Side-chain replacements in a minibinder against HipA

The target was the bacterial serine/threonine-protein kinase HipA.

Target sequence: MRAAQVLYKGDVAGVLTQNNNGTFHFKYHEDWLSDPLKPSISLTLPKIQAEFYSETLFPFFYHLLPEGANKRLVCRTFRIDKDDEFGILLHTSKIDTIGAVTLQRI

Starting binder: MSLKEQAAELAKELIRLAREQGHEDEADIVKEIRFLVRYGDQFPGFMGSVKVVYRMPIAGIDRLMEKVPSLADKLEELKKLVMKLLAQ

This is the structural model for those sequences.
């Protein structure tokens, strides 16, 4: 099981977890969920729902992954399996901002 | 060009225009819309259906038109393309 805090513009918005069976869970932080001024982090992760489950990495996080040569560079540099999407996501957020979202490994 | 390709190309132009105007948050939203148009139908287990894939962008586009009036015409064009994808 691996988990990361998901920050939106520096504030903790929620937690992304990869379970031991390879499935994913995202849960909004309580303060983020209850604050009407905080946006949903994604069109597909609306705040009307506190928790989300997926067999594979959620589309929102998937679209933040590097592609092609950049993906190969990240995987080679950090010795990450190319199929380890969670690991790639964590290390990509360390190299450069991925829009308003950053991840911090717990 | 397919409807997906037309929508994706228009979204790419909107991302560039929004960033040029300093609307970085709105550009990021259009970037997610572009991804969903191109690849959203490959996530049926999470999304529930292809129709859910296209409904989310439509609501997002409406909000973007309010936030960035200068791009409203192009956003309306994008919305029409996404609505055609939803109707398929």
């Amino acid at each position: 099981m691996r988990a990361a805090q998901v920050l939106y513009k520096g504030d903790v918005a929620g937690v992304l977890t990869q379970n031991n069976n390879g499935t994913f869970h995202f849960k909004y932080h309580e303060d983020w969920l209850s604050d009407p001024l905080k946006p949903s982090i994604s069109l597909t992760l609306p705040k009307i729902q506190a928790e989300f489950y997926s067999e594979t990495l959620f589309p929102f996080f998937y679209h933040l992954l590097p592609e092609g040569a950049n993906k190969r560079l990240v995987c080679r540099t950090f010795r990450i399996d190319k199929d380890d999407e969670f690991g790639i996501l964590l290390h990509t957020s360390k190299i450069d901002t991925i829009g308003a979202v950053t991840l911090q490994r717990i | 060009m397919s409807l997906k390709e037309q929508a994706a190309e228009l979204a790419k132009e909107l991302i560039r225009l929004a960033r040029e105007q300093g609307h970085e948050d709105e550009a990021d939203i259009v970037k997610e819309i572009r991804f969903l148009v191109r690849y959203g139908d490959q996530f049926p287990g999470f999304m529930g259906s292809v129709k859910v894939v296209y409904r989310m962008p439509i609501a997002g586009i409406d909000r973007l038109m309010e936030k960035v009036p200068s791009l409203a015409d192009k956003l309306e064009e994008l919305k029409k393309l996404v609505m055609k994808l939803l109707a398929q």

All structures and binding effects described here come from computational prediction, not from measurement.

Trial 1 made the replacement Phe43→Leu in a binder loop, where the phenylalanine rested against HipA's Pro59 and Tyr62. It ranked far worse than the starting design, which remained the incumbent, or best design so far. Leucine kept Pro59 but lost Tyr62, suggesting that a broad ring was needed to span both.

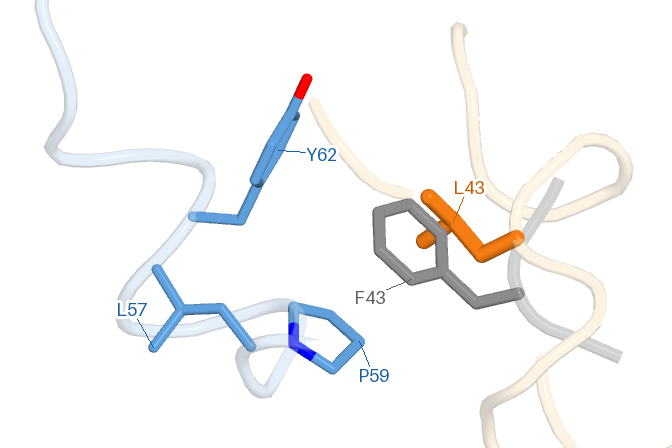
Phe43→Leu near HipA's Leu57, Pro59 and Tyr62, with the old side chain gray, the new one orange and target residues blue. Dashes in these pictures mark polar contacts in a single prediction; the text goes by what most predictions agree on, which may be fewer bonds.

Trial 2 tried Leu36→Glu in the binder's second helix, at a leucine lying against the target's Thr44. Computed binding went down sharply. The variant could not be placed reliably on HipA, perhaps because partly burying a charge there was costly.

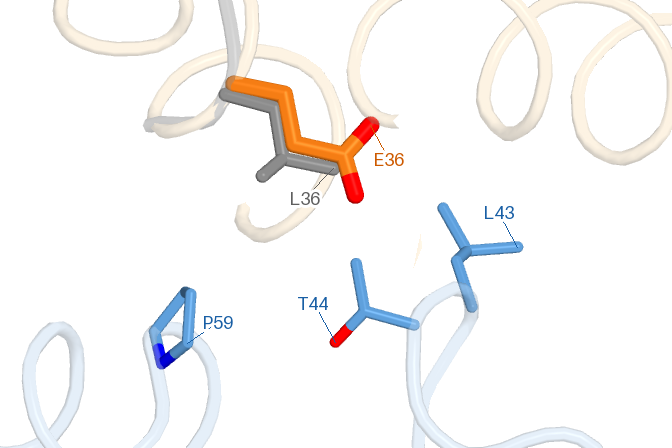
Leu36→Glu overlaid on the earlier pose, with HipA's Leu43, Thr44 and Pro59.

In trial 3, Lys31→Met changed a second-helix residue touching HipA's His63. It was predicted to be harmless but offered no gain, and was not kept. Methionine met the target's Ile98 instead, apparently an even trade.

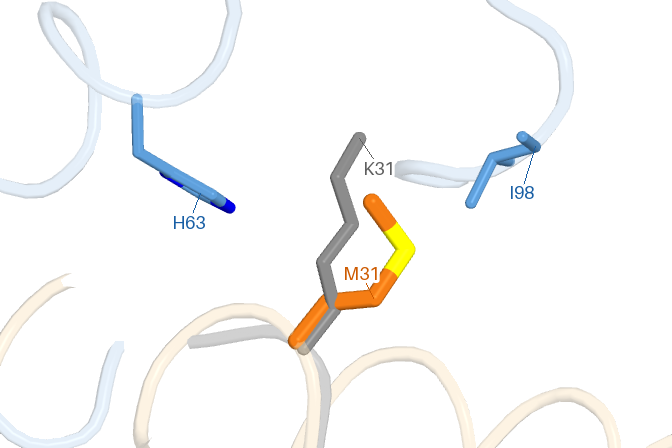
Lys31→Met beside HipA's His63 and Ile98.

Trial 4, Tyr39→Lys, replaced a second-helix tyrosine that had no consistent target contact. The design ranked better and became the incumbent. The lysine only grazed HipA's Glu67, but opposite charges attract without tight packing, which may explain the gain.

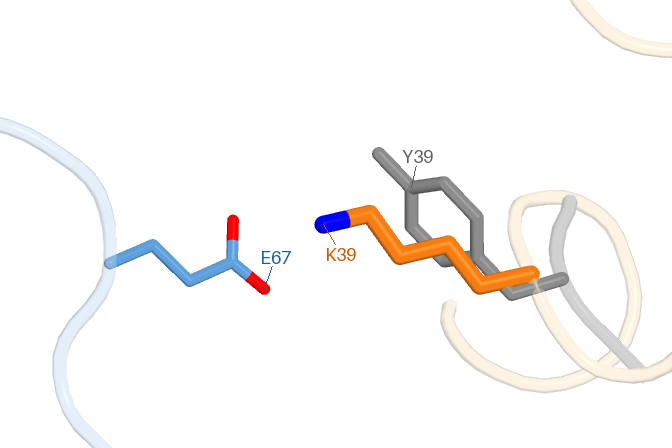
Tyr39→Lys with HipA's Glu67.

Trial 5 combined Phe46→Ala + Met47→Arg in the binder loop. Phe46 had nestled among HipA's Thr44, Leu45, Phe52, Ser54, Phe58 and Pro59, while Met47 touched Thr44 and Pro59. Predicted affinity was lower, and the pair was dropped. Neither new residue held a contact, so lost nonpolar packing was the likely cause, though the blame could not be divided.

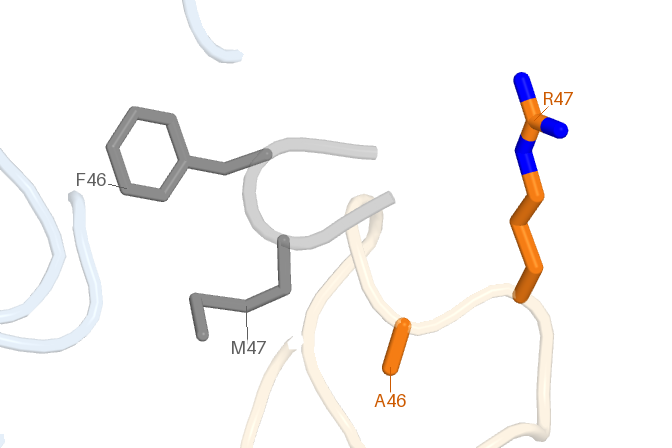
Phe46→Ala + Met47→Arg, with the old binder overlaid on the new pose and no target residue near enough to draw.

Trial 6 introduced Glu32→Phe + Leu36→Pro into the second helix. Glu32 had hydrogen-bonded to HipA's Ser42 and Leu43 backbone and also touched Phe60 and His63, while the binder's Leu36 met the target's Thr44. The pair was predicted to impair binding severely. No dependable complex emerged. Phenylalanine cannot form those hydrogen bonds and proline disrupts helices, so either could have been responsible.

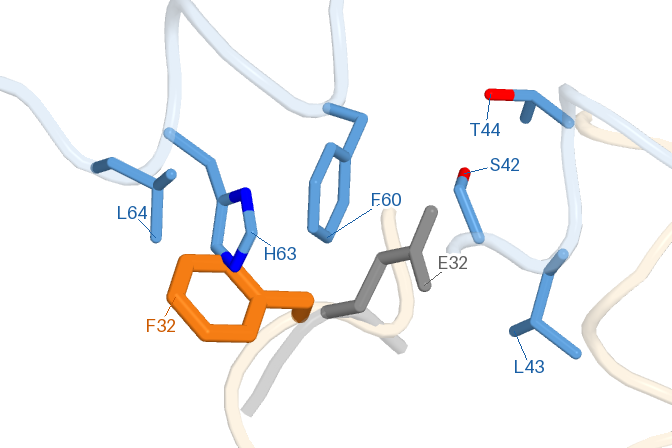
Glu32→Phe overlaid on the earlier pose, near HipA's Ser42, Leu43, Phe60 and His63.

Trial 7 paired Val37→Ile + Met47→Leu. The second-helix valine had no lasting target contact, and the loop methionine leaned on HipA's Thr44 and Pro59. Computed binding went up, and both replacements were carried forward. Leu47 kept the same partners and Ile37 gained none, so the contacts did not explain the improvement.

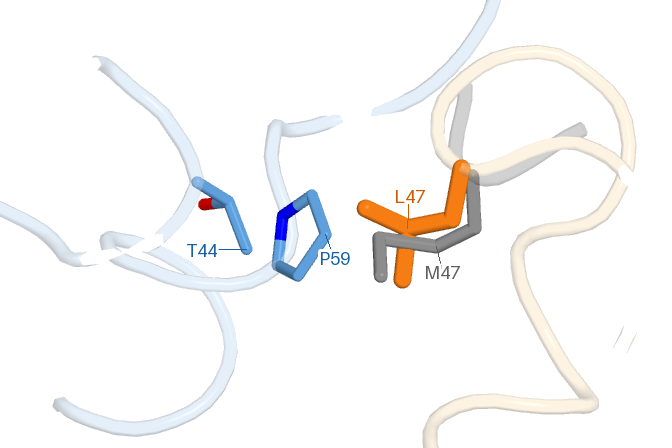
Met47→Leu beside HipA's Thr44 and Pro59.

Trial 8 made Ile29→Val + Glu32→Ala in the second helix. The isoleucine only brushed HipA's Leu43, whereas the glutamate bonded to Ser42 and the Leu43 backbone. The variant ranked far worse. Its position on the target was uncertain, plausibly because alanine removed those bonds, although the valine may have contributed.

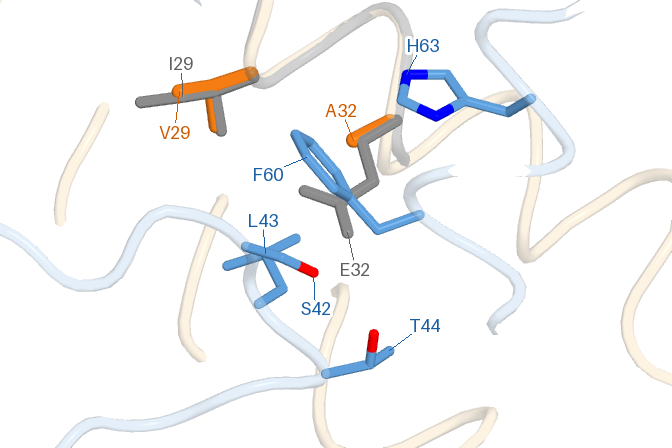
Ile29→Val + Glu32→Ala overlaid on the earlier pose, near HipA's Ser42, Leu43 and His63.

Trial 9 added hydroxyl groups through Phe35→Tyr + Phe46→Tyr. From the second helix, Phe35 had covered HipA's Pro59, Tyr62 and His63; the loop's Phe46 met the target's Phe52, Ser54, Phe58 and Pro59. The pair was predicted to be harmful. Binder Tyr46 kept its partners and added a hydrogen bond to HipA's Thr44 backbone, but binder Tyr35 retained only His63. That lost packing may have outweighed the new bond.

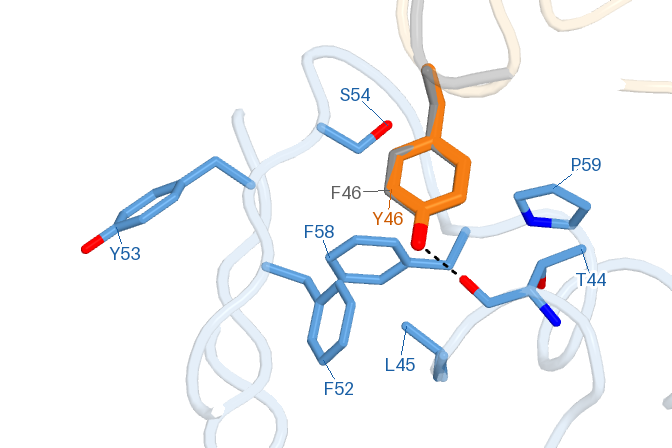
Phe46→Tyr among HipA's Thr44, Phe52, Ser54, Phe58 and Pro59.

Trial 10, Phe43→Ile, returned to the loop ring lying across HipA's Pro59 and Tyr62. Predicted affinity was much lower. Like leucine, isoleucine reached only Pro59. The binder's Phe46 also lost the target's Phe52, and its Leu47 lost Thr44, hinting that the ring helped seat the whole loop.

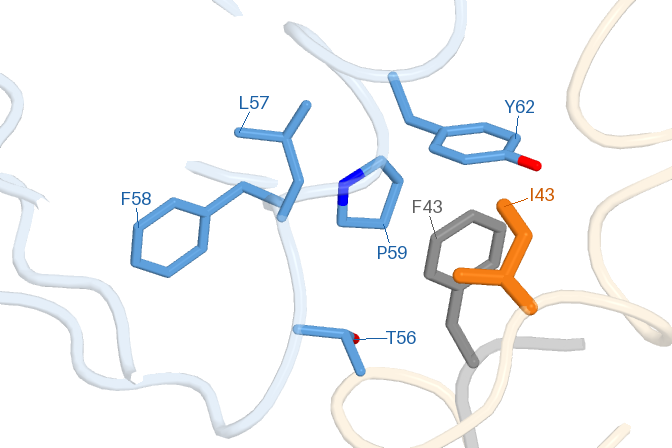
Phe43→Ile near HipA's Phe58, Pro59 and Tyr62.

In trial 11, Glu32→Ser + Ile33→Val shortened neighboring second-helix residues. Both had touched HipA's Leu43, with the glutamate bonding to its backbone and to Ser42. Computed binding fell steeply. No trustworthy binding arrangement was found, possibly because the shorter side chains could not reach their partners.

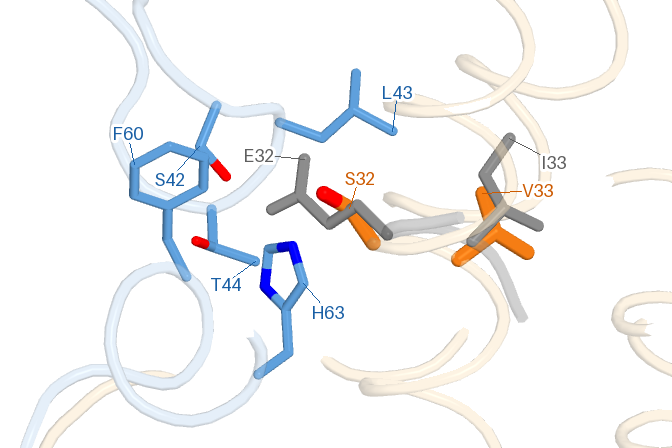
Glu32→Ser + Ile33→Val with HipA's Ser42, Leu43, Phe60 and His63.

Trial 12 used Glu32→Lys + Leu36→Lys, placing positive charges where the binder had met HipA's Ser42, Leu43, His63 and Thr44. It ranked far worse than the incumbent, and the complex was poorly defined. Lysine's side chain cannot accept hydrogen bonds as glutamate's does, and position 36 may have been unsuited to either charge.

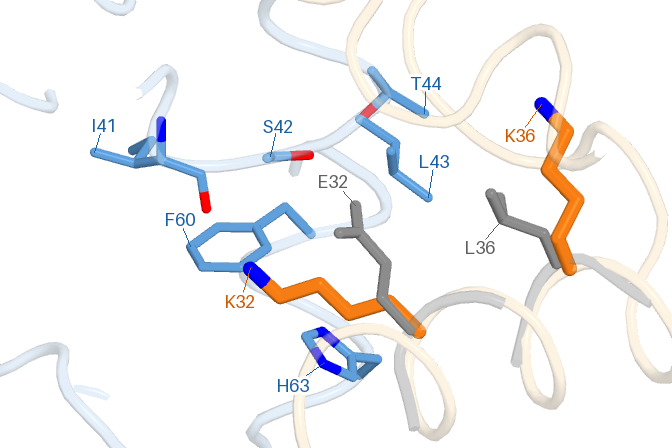
Glu32→Lys + Leu36→Lys overlaid on the earlier pose, near HipA's Ser42, Leu43 and Thr44.

Trial 13 tested Glu32→Gln + Met56→Asn, changing the same hydrogen-bonding glutamate and a third-helix methionine that touched HipA's Thr44. The combination was predicted to be very harmful, and it gave no reliable placement. Glutamine nearly matches glutamate in shape, so the negative charge may have mattered, but losing methionine's nonpolar surface could also explain the result.

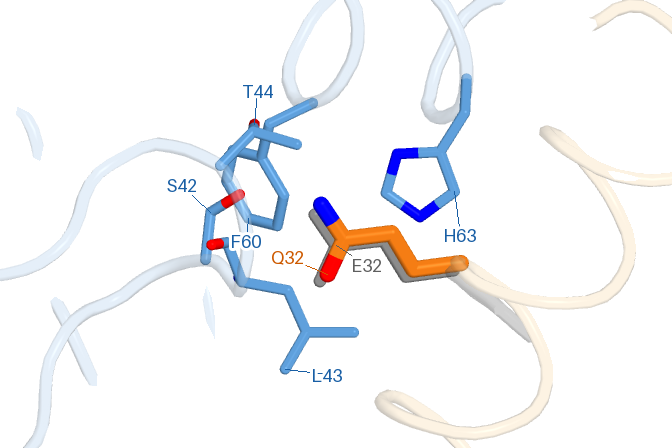
Glu32→Gln overlaid on the earlier pose, near HipA's Ser42, Leu43 and His63.

Trial 14, Ala59→Gly, removed a third-helix methyl group that made no regular contact with HipA. Computed binding was essentially unchanged, and the incumbent stayed. Glycine made no contact either, consistent with a position of little importance to the interface.

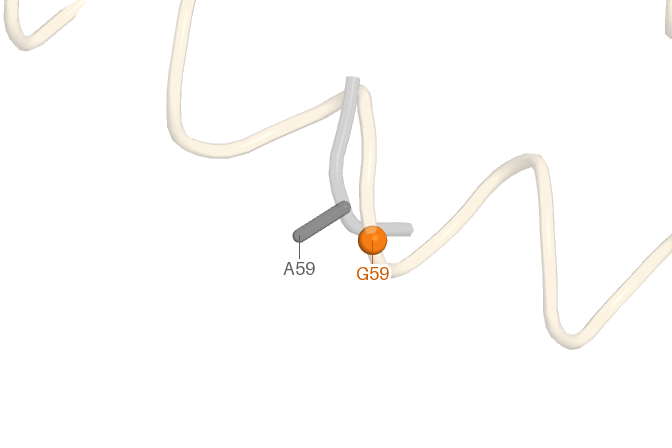
Ala59→Gly, with no target residue close enough to show.

Trial 15 brought Lys31→Tyr + Phe35→Tyr to the second helix. Both old residues touched HipA's His63, and the phenylalanine also reached Pro59 and Tyr62. Predicted affinity was far lower. Binder Tyr31 kept His63 and added the target's Ile98, but binder Tyr35 again lost Pro59 and Tyr62, and the binder's Glu32 slipped off His63. The hydroxyl at position 35 may have fitted poorly, though it was never tested alone.

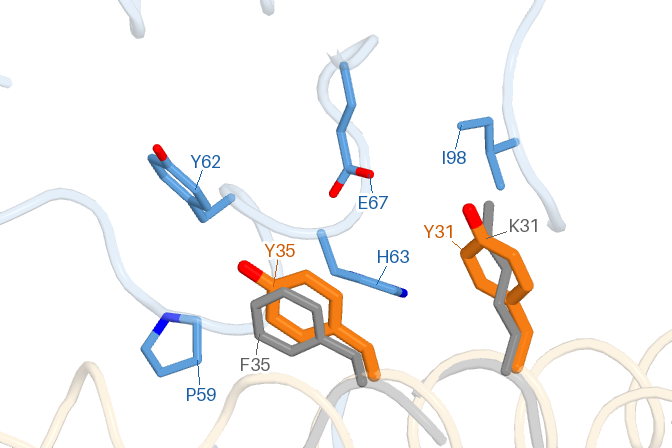
Lys31→Tyr + Phe35→Tyr with HipA's Pro59, Tyr62, His63 and Ile98.

Trial 16 made Phe46→Ser at the loop ring contacting HipA's Phe52, Ser54, Phe58 and Pro59. This was predicted to impair binding. Serine hydrogen-bonded to Ser54 and still touched Pro59, but a polar bond apparently could not make up for leaving the target's aromatic rings.

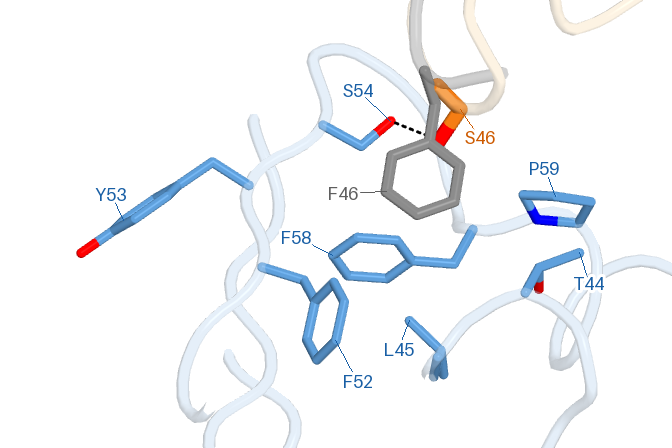
Phe46→Ser among HipA's Phe52, Ser54, Phe58 and Pro59.

Trial 17 combined Gly40→Phe + Ser70→Asn, in the second and fourth helices, where neither residue had a persistent target contact. The design ranked far worse. Neither new residue engaged HipA, and the binder's Phe46 even gained the target's Thr44, leaving the loss unexplained by contacts. A bulky ring replacing glycine might have strained the binder's own fold.

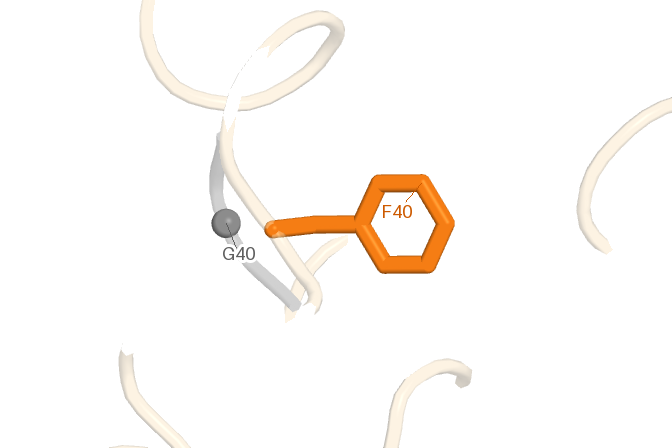
Gly40→Phe, with no target residue within drawing distance.

In trial 18, Leu17→Ala trimmed a first-helix residue with no stable hold on HipA. It was predicted to be neutral and was not adopted. Alanine also stayed off the target, and a new hydrogen bond from the binder's Asp28 to HipA's Ala100 backbone brought no evident net benefit.

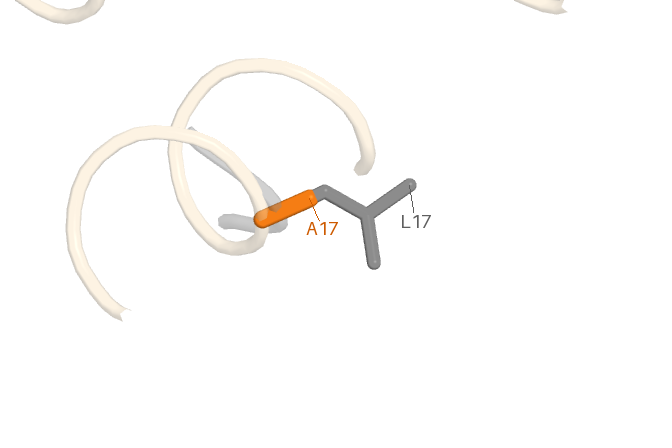
Leu17→Ala, with no target residue near enough to appear.

Trial 19 paired Met56→Phe + Leu86→Glu. The third-helix methionine lay against HipA's Thr44, while the fourth-helix leucine had no consistent target partner. The pair was predicted to improve binding and gave a new incumbent. Phe56 still met Thr44 and Glu86 stayed clear of HipA. A more rigid ring or a more polar binder surface could have helped, but the contacts did not settle which.

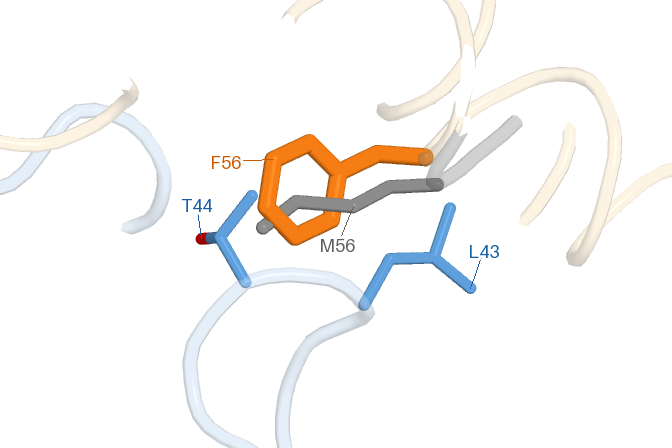
Met56→Phe beside HipA's Leu43 and Thr44.

That design was the best overall, carrying Val37→Ile + Tyr39→Lys + Met47→Leu + Met56→Phe + Leu86→Glu. It ranked far better than the start, and its interface was predicted with confidence.

Final binder: MSLKEQAAELAKELIRLAREQGHEDEADIVKEIRFLIRKGDQFPGFLGSVKVVYRFPIAGIDRLMEKVPSLADKLEELKKLVMKLEAQ

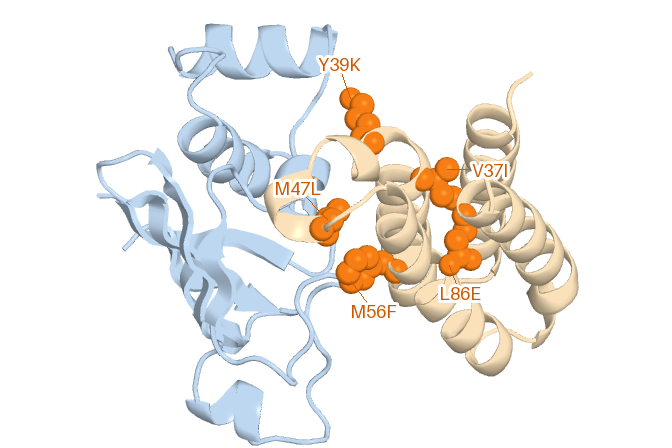
The final complex, with HipA pale blue, the binder pale orange and side chains that differ from the start as orange spheres.

Against HipA, the predictions favored a nonpolar face built from the binder's second helix and the following loop. Phenylalanines at binder positions 35 and 43 covered the target's Pro59 and Tyr62, and another at 46 reached its Leu45, Phe52, Phe58 and Pro59. Nonpolar side chains also suited the area around HipA's Thr44, where the best design placed Leu36, Leu47 and Phe56, while the binder's Ile33 lay against the target's Leu43.

Among polar residues, the predictions favored keeping binder Glu32 bonded to HipA's Ser42 and Leu43 backbone. Every variant lacking it ranked far worse, although each carried a second replacement. A positive charge suited position 39, whose lysine formed a salt bridge with the target's Glu67 in the final model. The binder's Asp25 and Asp28 met HipA's Lys9 and Ala100 backbone, respectively, but neither was varied.

The predictions argued against shrinking the rings at binder positions 43 and 46, putting a charge at 36, or trading nonpolar packing for a hydrogen bond. On the weaker evidence of paired replacements, they also discouraged tyrosine at 35, proline at 36 and a bulky side chain at 40.